The target is a DUF433 domain-containing protein from unclassified Halobacteriales.

Target sequence (residues cited without a prefix): MARSETDGRPIVRTEGTLGGDPRIEGTRIGVHHVVYPILEGEYSIEHMVTVTYPDLSERDVLSALAYYIEHREEVDRVRRENDRVPENAITGPEDLPPELRSE

Starting antibody Fv (heavy chain H: and light chain L:, each numbered sequentially): VH: EVQLQQSGAELVKPGASVKLSCTASGFSPDDPFFHWVKQRPEQGLEWIGRINPDNGNTKYDPKFQGKATITADTSSNTAYLQLSSLTSEDTAVYYCARGDDMEYWGQGTTLTVSS VL: DIVLTQSQKFMSTSVGDRVSVTCKASQNIGGLFAWYQQKPGQSPKALIYSATYRESGVPDRFTGSGSGTDFTLTISNVQSEDLAEYFCQQSLGGLATFGGGTKLEIK

Predicted structure:
């Protein structure tokens, strides 16, 4: 039986791996590691599977993108939680220097 | 629990070849790769290469192409590192490692190349 | 070829201190980055993967940070058992390289 190459690996969540964040099964590569470089125009799908993550298939990347489309809020939260907020970062209007507050 | 058991210390003459082994026991991790790492006395870690035992595919650091040959035997869950044309520069401890981020390490094999 | 530079080969600190070990990549590697600890006479031990995630069993006082080219391992409340050499590692493209190592001495 010829194996179809149309399906990527499933997206799973496992306590203790990437803090429970959604990831490609069998890897420590999170959905957030894959989707944002592509969505922000930094890398193509081809670049991701030939240069960055050569052990992923294009179908694996498509699985991550499909998961993102269905779970945007979750994955965006994961990205925000994994981004470091610089010390003294502005996190709300009250953190702005006085000259930047609109009164 | 994953354990990596490496073959015993080797004392060999310059110009010879040697084959070191690393046998995995316990569970089989999702990540299939065996990695080999060299550490010369009082020096840092040098990644040699890796093998996917399921298909035999290898990747090597360019410094070790022509020096190192990595093979595997899936039936015994063992990876091998063959080093050819040995010189004193090959005297080192050789580690095997497994896992997505090389989180499982063997005990190391000391290779001494001396005339 | 990707080069990882640990500019400090030796660092000295005291129990209870906070110390930071740095590592710089010669090109953007995103978060394909890890930290390893090697105590005298022992095999290396994985500490941090994907730049910021602790391996199982690693104390909370070990924190990884950074992305792209500049990475830091921070050890808060240093303990005597943290005497070790610390290596950074990158894995872009399925190829790995290690930094030259930073030996942490505890007074």
């Amino acid at each position: 039986m010829a194996r179809s190459e149309t399906d990527g690996r499933p997206i799973v969540r496992t306590e203790g791996t990437l803090g429970g964040d959604p990831r490609i099964e069998g890897t420590r590569i999170g959905v957030h590691h894959v989707v944002y470089p592509i969505l922000e125009g930094e890398y193509s799908i081809e670049h991701m599977v030939t240069v960055t993550y050569p052990d992923l298939s294009e179908r694996d990347v498509l699985s991550a993108l499909a998961y993102y489309i269905e779970h945007r809020e979750e994955v965006d939260r994961v990205r925000r939680e994994n981004d470091r907020v610089p010390e003294n970062a502005i996190t709300g209007p009250e953190d702005l220097p006085p000259e930047l507050r609109s009164e | 629990e994953v354990q990596l058991q490496q073959s015993g210390a080797e004392l060999v003459k310059p110009g010879a070849s040697v084959k070191l082994s690393c046998t995995a026991s316990g569970f089989s991790p999702d990540d299939p790769f065996f990695h080999w790492v060299k550490q010369r006395p009082e020096q840092g870690l040098e990644w040699i290469g890796r093998i996917n035992p399921d298909n035999g595919n290898t990747k090597y650091d360019p410094k070790f192409q022509g020096k190192a040959t990595i093979t595997a035997d899936t039936s015994s869950n063992t990876a091998y590192l063959q080093l050819s044309s040995l010189t004193s520069e090959d005297t080192a401890v050789y580690y095997c490692a497994r896992g997505d981020d090389m989180e499982y390490w063997g005990q190391g094999t000391t290779l001494t190349v001396s005339s | 070829d990707i080069v990882l530079t640990q500019s400090q080969k030796f660092m000295s600190t005291s129990v209870g201190d906070r110390v930071s070990v740095t590592c710089k990549a010669s090109q953007n590697i995103g978060g394909l980055f890890a930290w390893y600890q090697q105590k005298p006479g022992q095999s290396p031990k994985a500490l941090i993967y994907s730049a910021t995630y602790r391996e199982s069993g690693v104390p909370d006082r070990f924190t990884g940070s950074g992305s792209g080219t500049d990475f830091t391992l921070t050890i808060s409340n240093v303990q005597s058992e943290d005497l070790a050499e610390y290596f950074c590692q990158q894995s872009l493209g399925g190829l790995a390289t290690f930094g030259g190592g930073t030996k942490l001495e505890i007074k």

All structures and binding effects here are computed rather than measured, so they may be mistaken.

## Variant 1: H:D30→T

H:D30 in CDR-H1 rests against G26. For this binder, H:D30→T is predicted to hinder binding. Threonine still reaches G26, but the binder shifts on the target, and that one contact doesn't explain the loss.

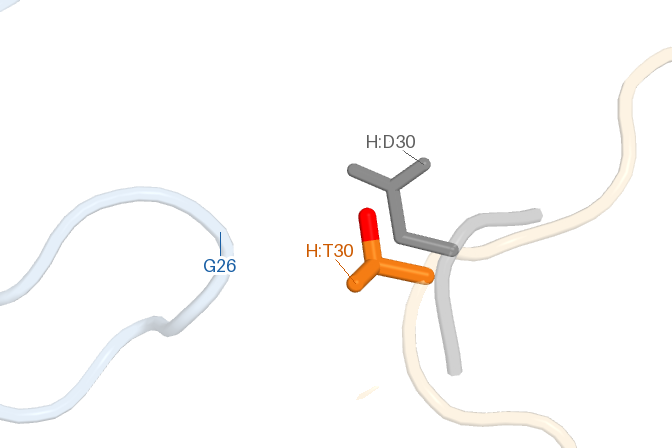
H:D30→T near G26, with the old binder overlaid on the new pose (old side chain gray, new orange, target blue). Here and below, any dashes link polar atoms that lie close in one sampled model; some don't hold up in repeat predictions, and the text doesn't count them.

## Variant 2: L:Y53→M

L:Y53 in CDR-L2 lies against L18 and N82 and hydrogen-bonds to D21 and N82. Consider L:Y53→M, which tends to worsen predicted binding. Methionine keeps only the L18 contact, and the pose moves. The ring and hydroxyl go together, so this variant alone can't say which is missed.

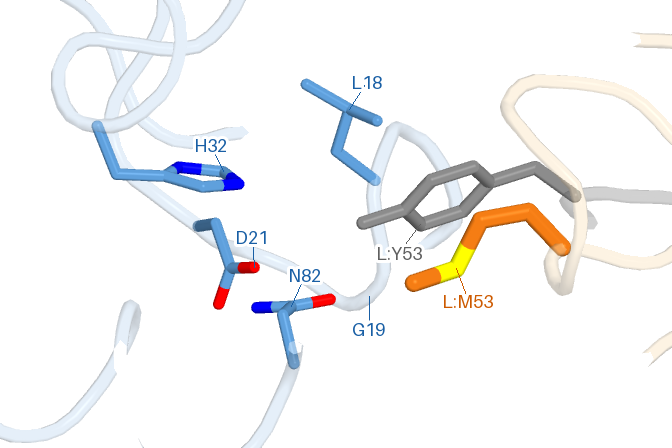
L:Y53→M with L18, D21 and N82.

## Variant 3: L:G93→L

L:G93 in CDR-L3 forms main-chain hydrogen bonds with V51 and T52. L:G93→L makes modelled binding weaker. No reliable pose emerges, though a side chain plausibly crowds the close approach of the two backbones.

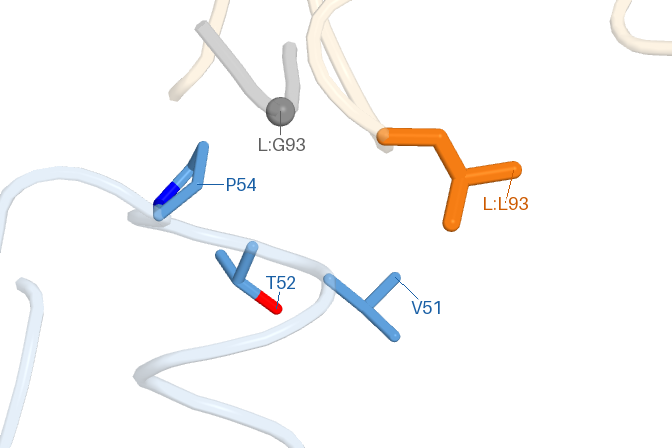
L:G93→L with V51, T52 and P54.

## Variant 4: L:N28→D

L:N28 in CDR-L1 only grazes E42 and Y43. Should L:N28→D be adopted, the target is expected to be held about equally tightly. Aspartate puts a like charge near E42, apparently tolerable at the interface's edge. The starting design remains the incumbent.

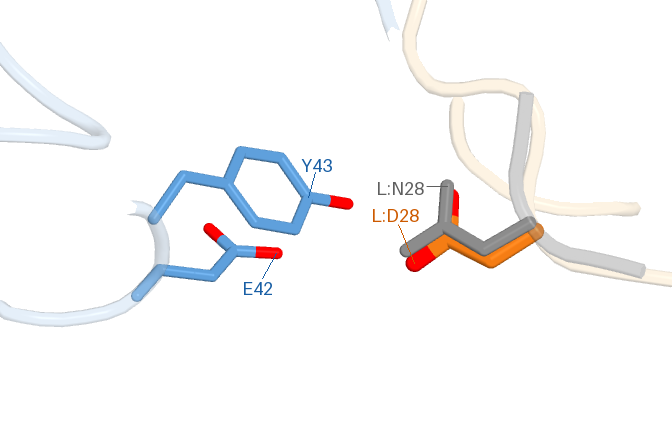
L:N28→D with E42 and Y43.

## Variant 5: L:G93→M

Next is L:G93→M, at the glycine bonded to the V51 and T52 backbone, and its predicted consequence is that binding worsens. The pose is again uncertain. A flexible, unbranched side chain seems not to solve the crowding suspected with leucine.

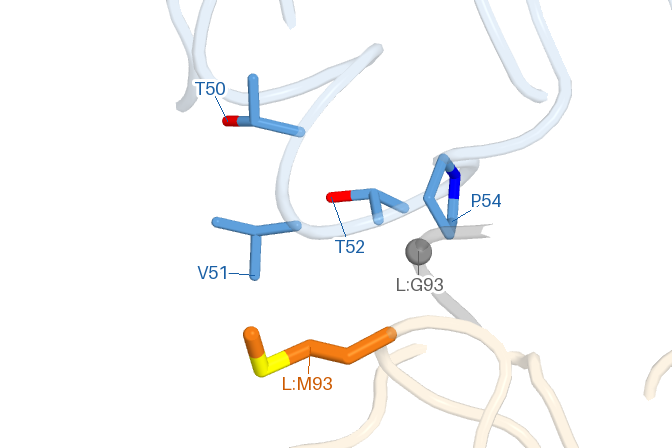
L:G93→M with T50, V51, T52 and P54.

## Variant 6: L:Y49→F

The framework residue L:Y49 sits against L18 and R28 and hydrogen-bonds to the L18 backbone. For this binder, L:Y49→F greatly hinders predicted binding. Phenylalanine lacks the hydroxyl for that bond, which may matter in this design, but without a dependable pose the cause stays open.

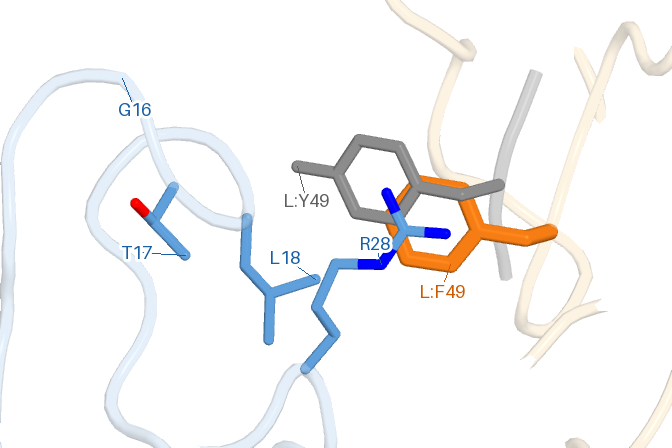
L:Y49→F with G16, T17, L18 and R28.

## Variant 7: L:G31→H

L:G31 in CDR-L1 has no consistent target contact. Consider L:G31→H, which tends to improve computed binding. Histidine settles against the target's H33 and Y53 and hydrogen-bonds to the latter. Its polar ring probably helps by engaging surface that glycine can't reach. This variant becomes the incumbent.

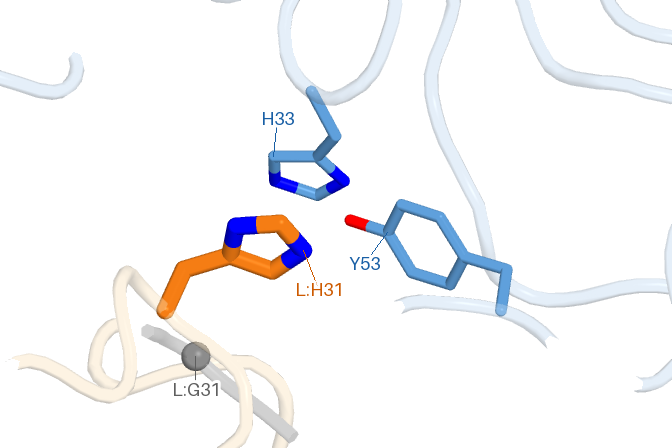
L:G31→H with the target's H33 and Y53.

## Variant 8: L:Y49→P

L:Y49→P removes the tyrosine contacting L18 and R28, and makes predicted binding much weaker. The binder can't be placed reliably. Proline has neither an aromatic ring nor a backbone NH, so it may both strip the packing and distort the framework.

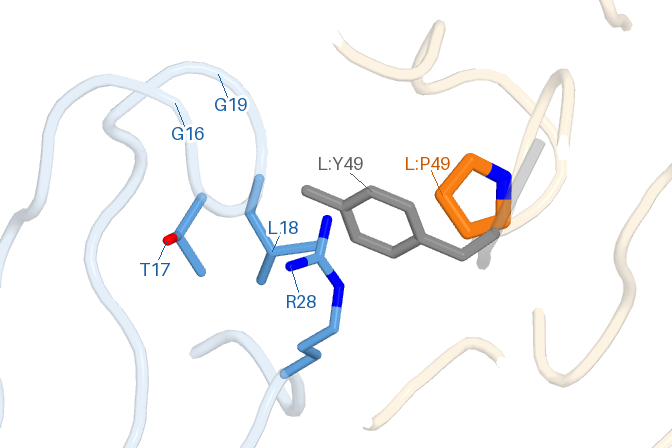
L:Y49→P with G16 through G19 and R28.

## Variant 9: L:L32→I

L:L32 in CDR-L1 leans on the target's Y53. Should L:L32→I be adopted, the modelled grip will be about as tight. Isoleucine keeps that contact, and L:N28 gains a hydrogen bond to E42. Either aliphatic shape appears to serve, and the incumbent keeps leucine.

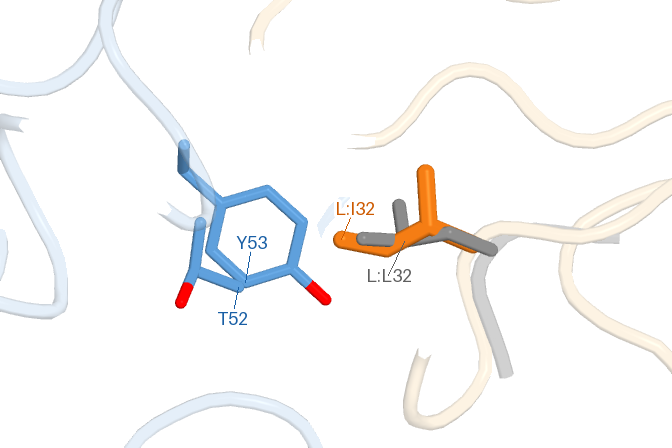
L:L32→I with the target's T52 and Y53.

## Variant 10: L:H31→Y

L:H31 touches the target's H33 and Y53, hydrogen-bonding to the latter. The substitution here is L:H31→Y, and predicted binding holds.

Tyrosine keeps H33 but trades Y53 for a hydrogen bond to D83. Elsewhere, L:N28 bonds to E42 and L:L32 reaches T52, while L:G93 loses its T52 backbone bond. The gains and losses may roughly cancel. Histidine stays.

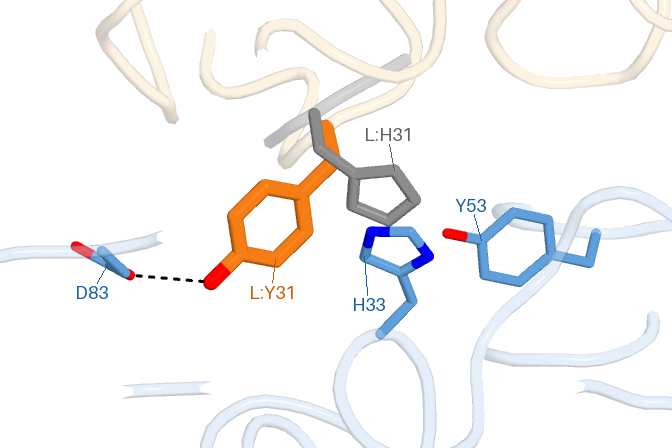
L:H31→Y with the target's H33, Y53 and D83.

## Variant 11: L:G93→M

In the incumbent, which now carries L:H31, L:G93 pairs with the T52 backbone. For this binder, L:G93→M is computed to hinder binding.

Methionine lies against V51 in a shifted pose, without the backbone bond. New contacts form (L:N28 with E42, L:L32 with T52, L:Y53 with H32), but H:D30 leaves G26, L:L92 leaves T52, and the salt bridge from H:R50 to D55 breaks. Making room for a side chain here seems to displace both chains.

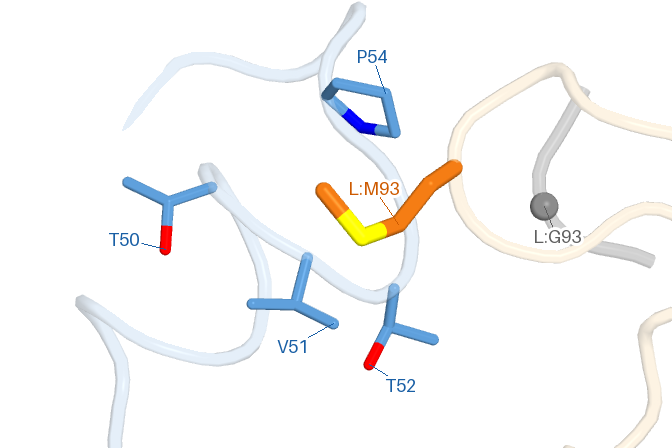
L:G93→M beside T50, V51, T52 and P54.

## Variant 12: L:E55→Y

L:E55 in CDR-L2 forms a salt bridge with R28. Consider L:E55→Y, which tends to worsen predicted binding sharply. Tyrosine hardly reaches R28, and H:D101 in CDR-H3 loses its own bridge to that arginine. The acids around R28 likely work as a network in which a neutral ring can't replace a carboxylate.

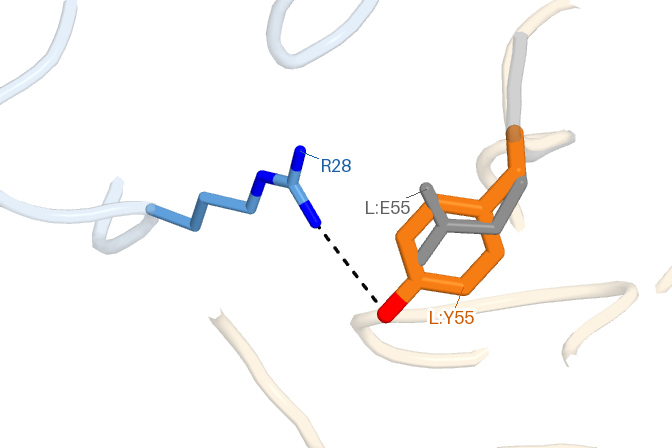
L:E55→Y with R28.

## Variant 13: L:G94→D

L:G94 in CDR-L3 just brushes P54. L:G94→D makes computed binding far weaker. Aspartate also only brushes P54, and L:N28 gains a bond to E42, but H:D30 loses G26 and both H:F33 and H:R50 lose D55. The new charge may repel D55, or the loop may need glycine's backbone freedom.

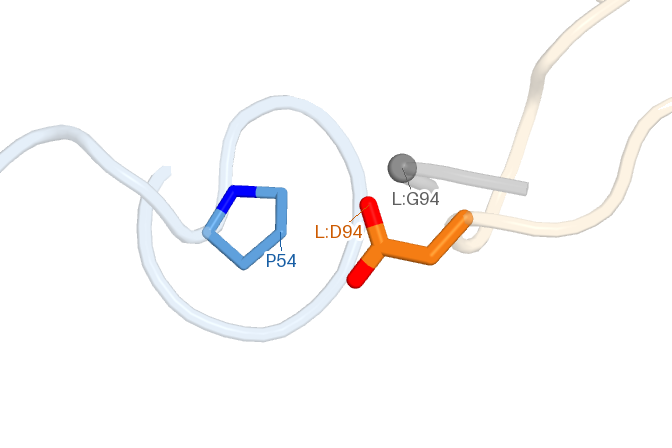
L:G94→D with P54.

## Variant 14: H:R50→F

H:R50 in CDR-H2 makes the salt bridge to D55. Should H:R50→F be adopted, the target is predicted to be held more weakly.

Phenylalanine finds no lasting partner, and the contacts of H:D30 with G26, H:F33 with D55 and L:G93 with T52 disappear. L:N28 bonds to E42 and L:Y53 adds packing with D21 and H32, evidently without compensating. The charge pair probably anchors this side of the interface.

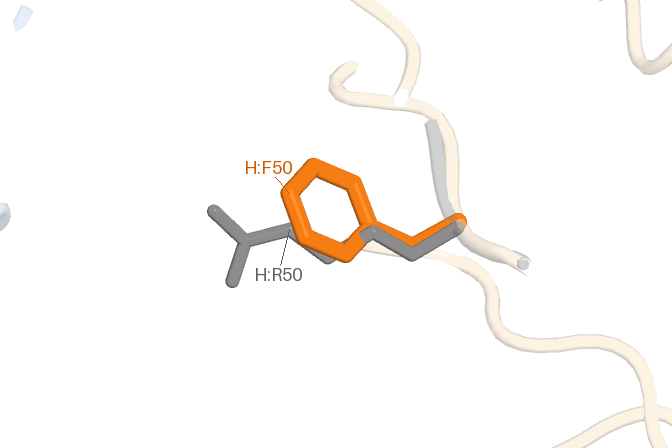
H:R50→F, with the old binder overlaid on the new pose and no target residue near enough to draw.

## Variant 15: L:G30→L

L:G30 in CDR-L1 makes no stable contact with the target. This time the substitution is L:G30→L, and predicted binding improves. Leucine meets Y43, while L:S65 loses a contact with P86. Covering an aromatic side chain with a hydrophobic one likely outweighs that loss. The new incumbent carries L:G30→L/L:G31→H.

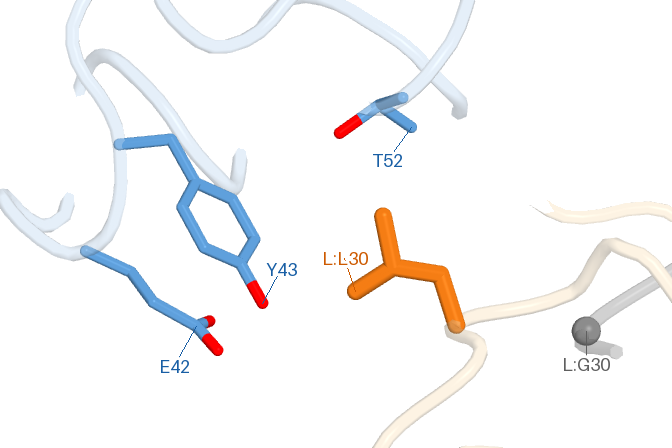
L:G30→L with E42, Y43 and T52.

## Variant 16: L:Y49→F

L:Y49 still contacts L18 and R28 and bonds to the L18 backbone. For this binder, L:Y49→F is predicted to be roughly binding-neutral.

The ring keeps both packing partners. H:D101 adds packing against R28 and L:Y53 against H32, while L:H31 lets go of the target's Y53. The same substitution is very costly in variant 6, so the hydroxyl's value seems to depend on context, perhaps because the altered CDR-L1 now steadies the complex. The incumbent keeps tyrosine.

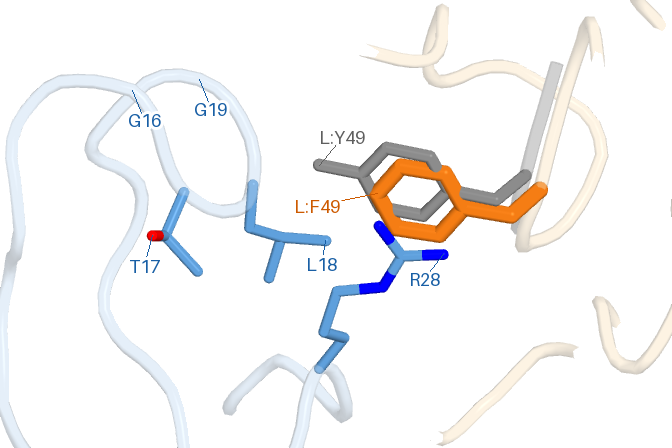
L:Y49→F with G16 through G19 and R28.

## Variant 17: L:Y53→F

L:Y53 now rests on L18 and N82 and hydrogen-bonds to D21, H32 and N82. Basically, L:Y53→F pushes predicted binding upward.

Phenylalanine touches only L18, the pose shifts, and L:G93 loses a backbone bond to V51, so the contacts don't explain the gain. Set beside methionine in variant 2, albeit in a different background, it suggests that the ring is the useful part. The hydroxyl's bonds may not repay the cost of shedding water. The substitution is kept.

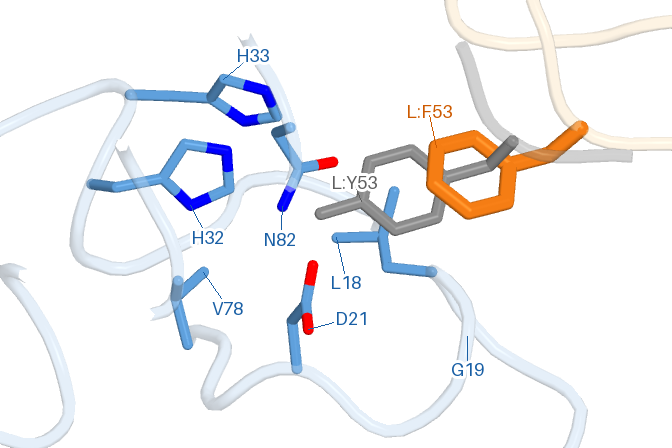
L:Y53→F with L18, D21, H32 and N82.

## What the target wants

The best design carries L:G30→L/L:G31→H/L:Y53→F and is predicted to bind far better than the start.

Its sequence: VH: EVQLQQSGAELVKPGASVKLSCTASGFSPDDPFFHWVKQRPEQGLEWIGRINPDNGNTKYDPKFQGKATITADTSSNTAYLQLSSLTSEDTAVYYCARGDDMEYWGQGTTLTVSS VL: DIVLTQSQKFMSTSVGDRVSVTCKASQNILHLFAWYQQKPGQSPKALIYSATFRESGVPDRFTGSGSGTDFTLTISNVQSEDLAEYFCQQSLGGLATFGGGTKLEIK

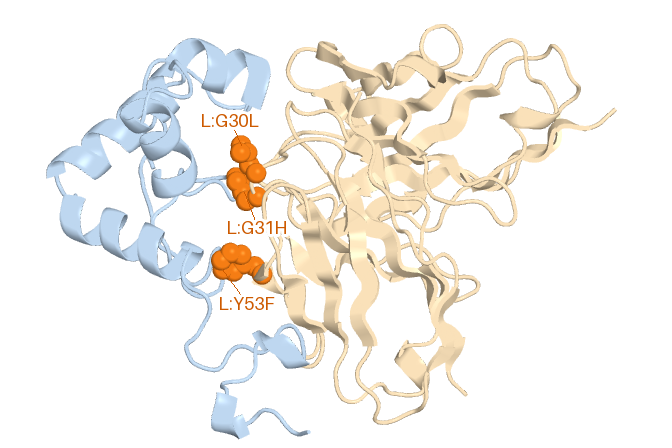
The final complex, with the target pale blue, the binder pale orange and the substituted side chains as orange spheres.

The predictions favor complementary charge at two sites. R28 takes the acids L:E55, H:D101 and H:E103, with H:D100 packed alongside. D55 takes the positive H:R50, with H:F33 against it. Around L18 they favor aromatic rings: phenylalanine at L:53, and tyrosine as the safer choice at L:49.

In CDR-L1 they favor a polar ring at L:31 facing the target's H33, and leucine or isoleucine at L:32 against its Y53. Leucine also beats glycine at L:30, although its Y43 contact is not among those of the final model. In CDR-L3, L:L92 covers T52, and glycine is preferred at L:93, which bonds to the T52 backbone, and at L:94.

They argue against bulk at L:93, aspartate at L:94, proline at L:49, methionine at L:53, threonine at H:30, and aromatic replacements for the salt-bridging L:E55 and H:R50.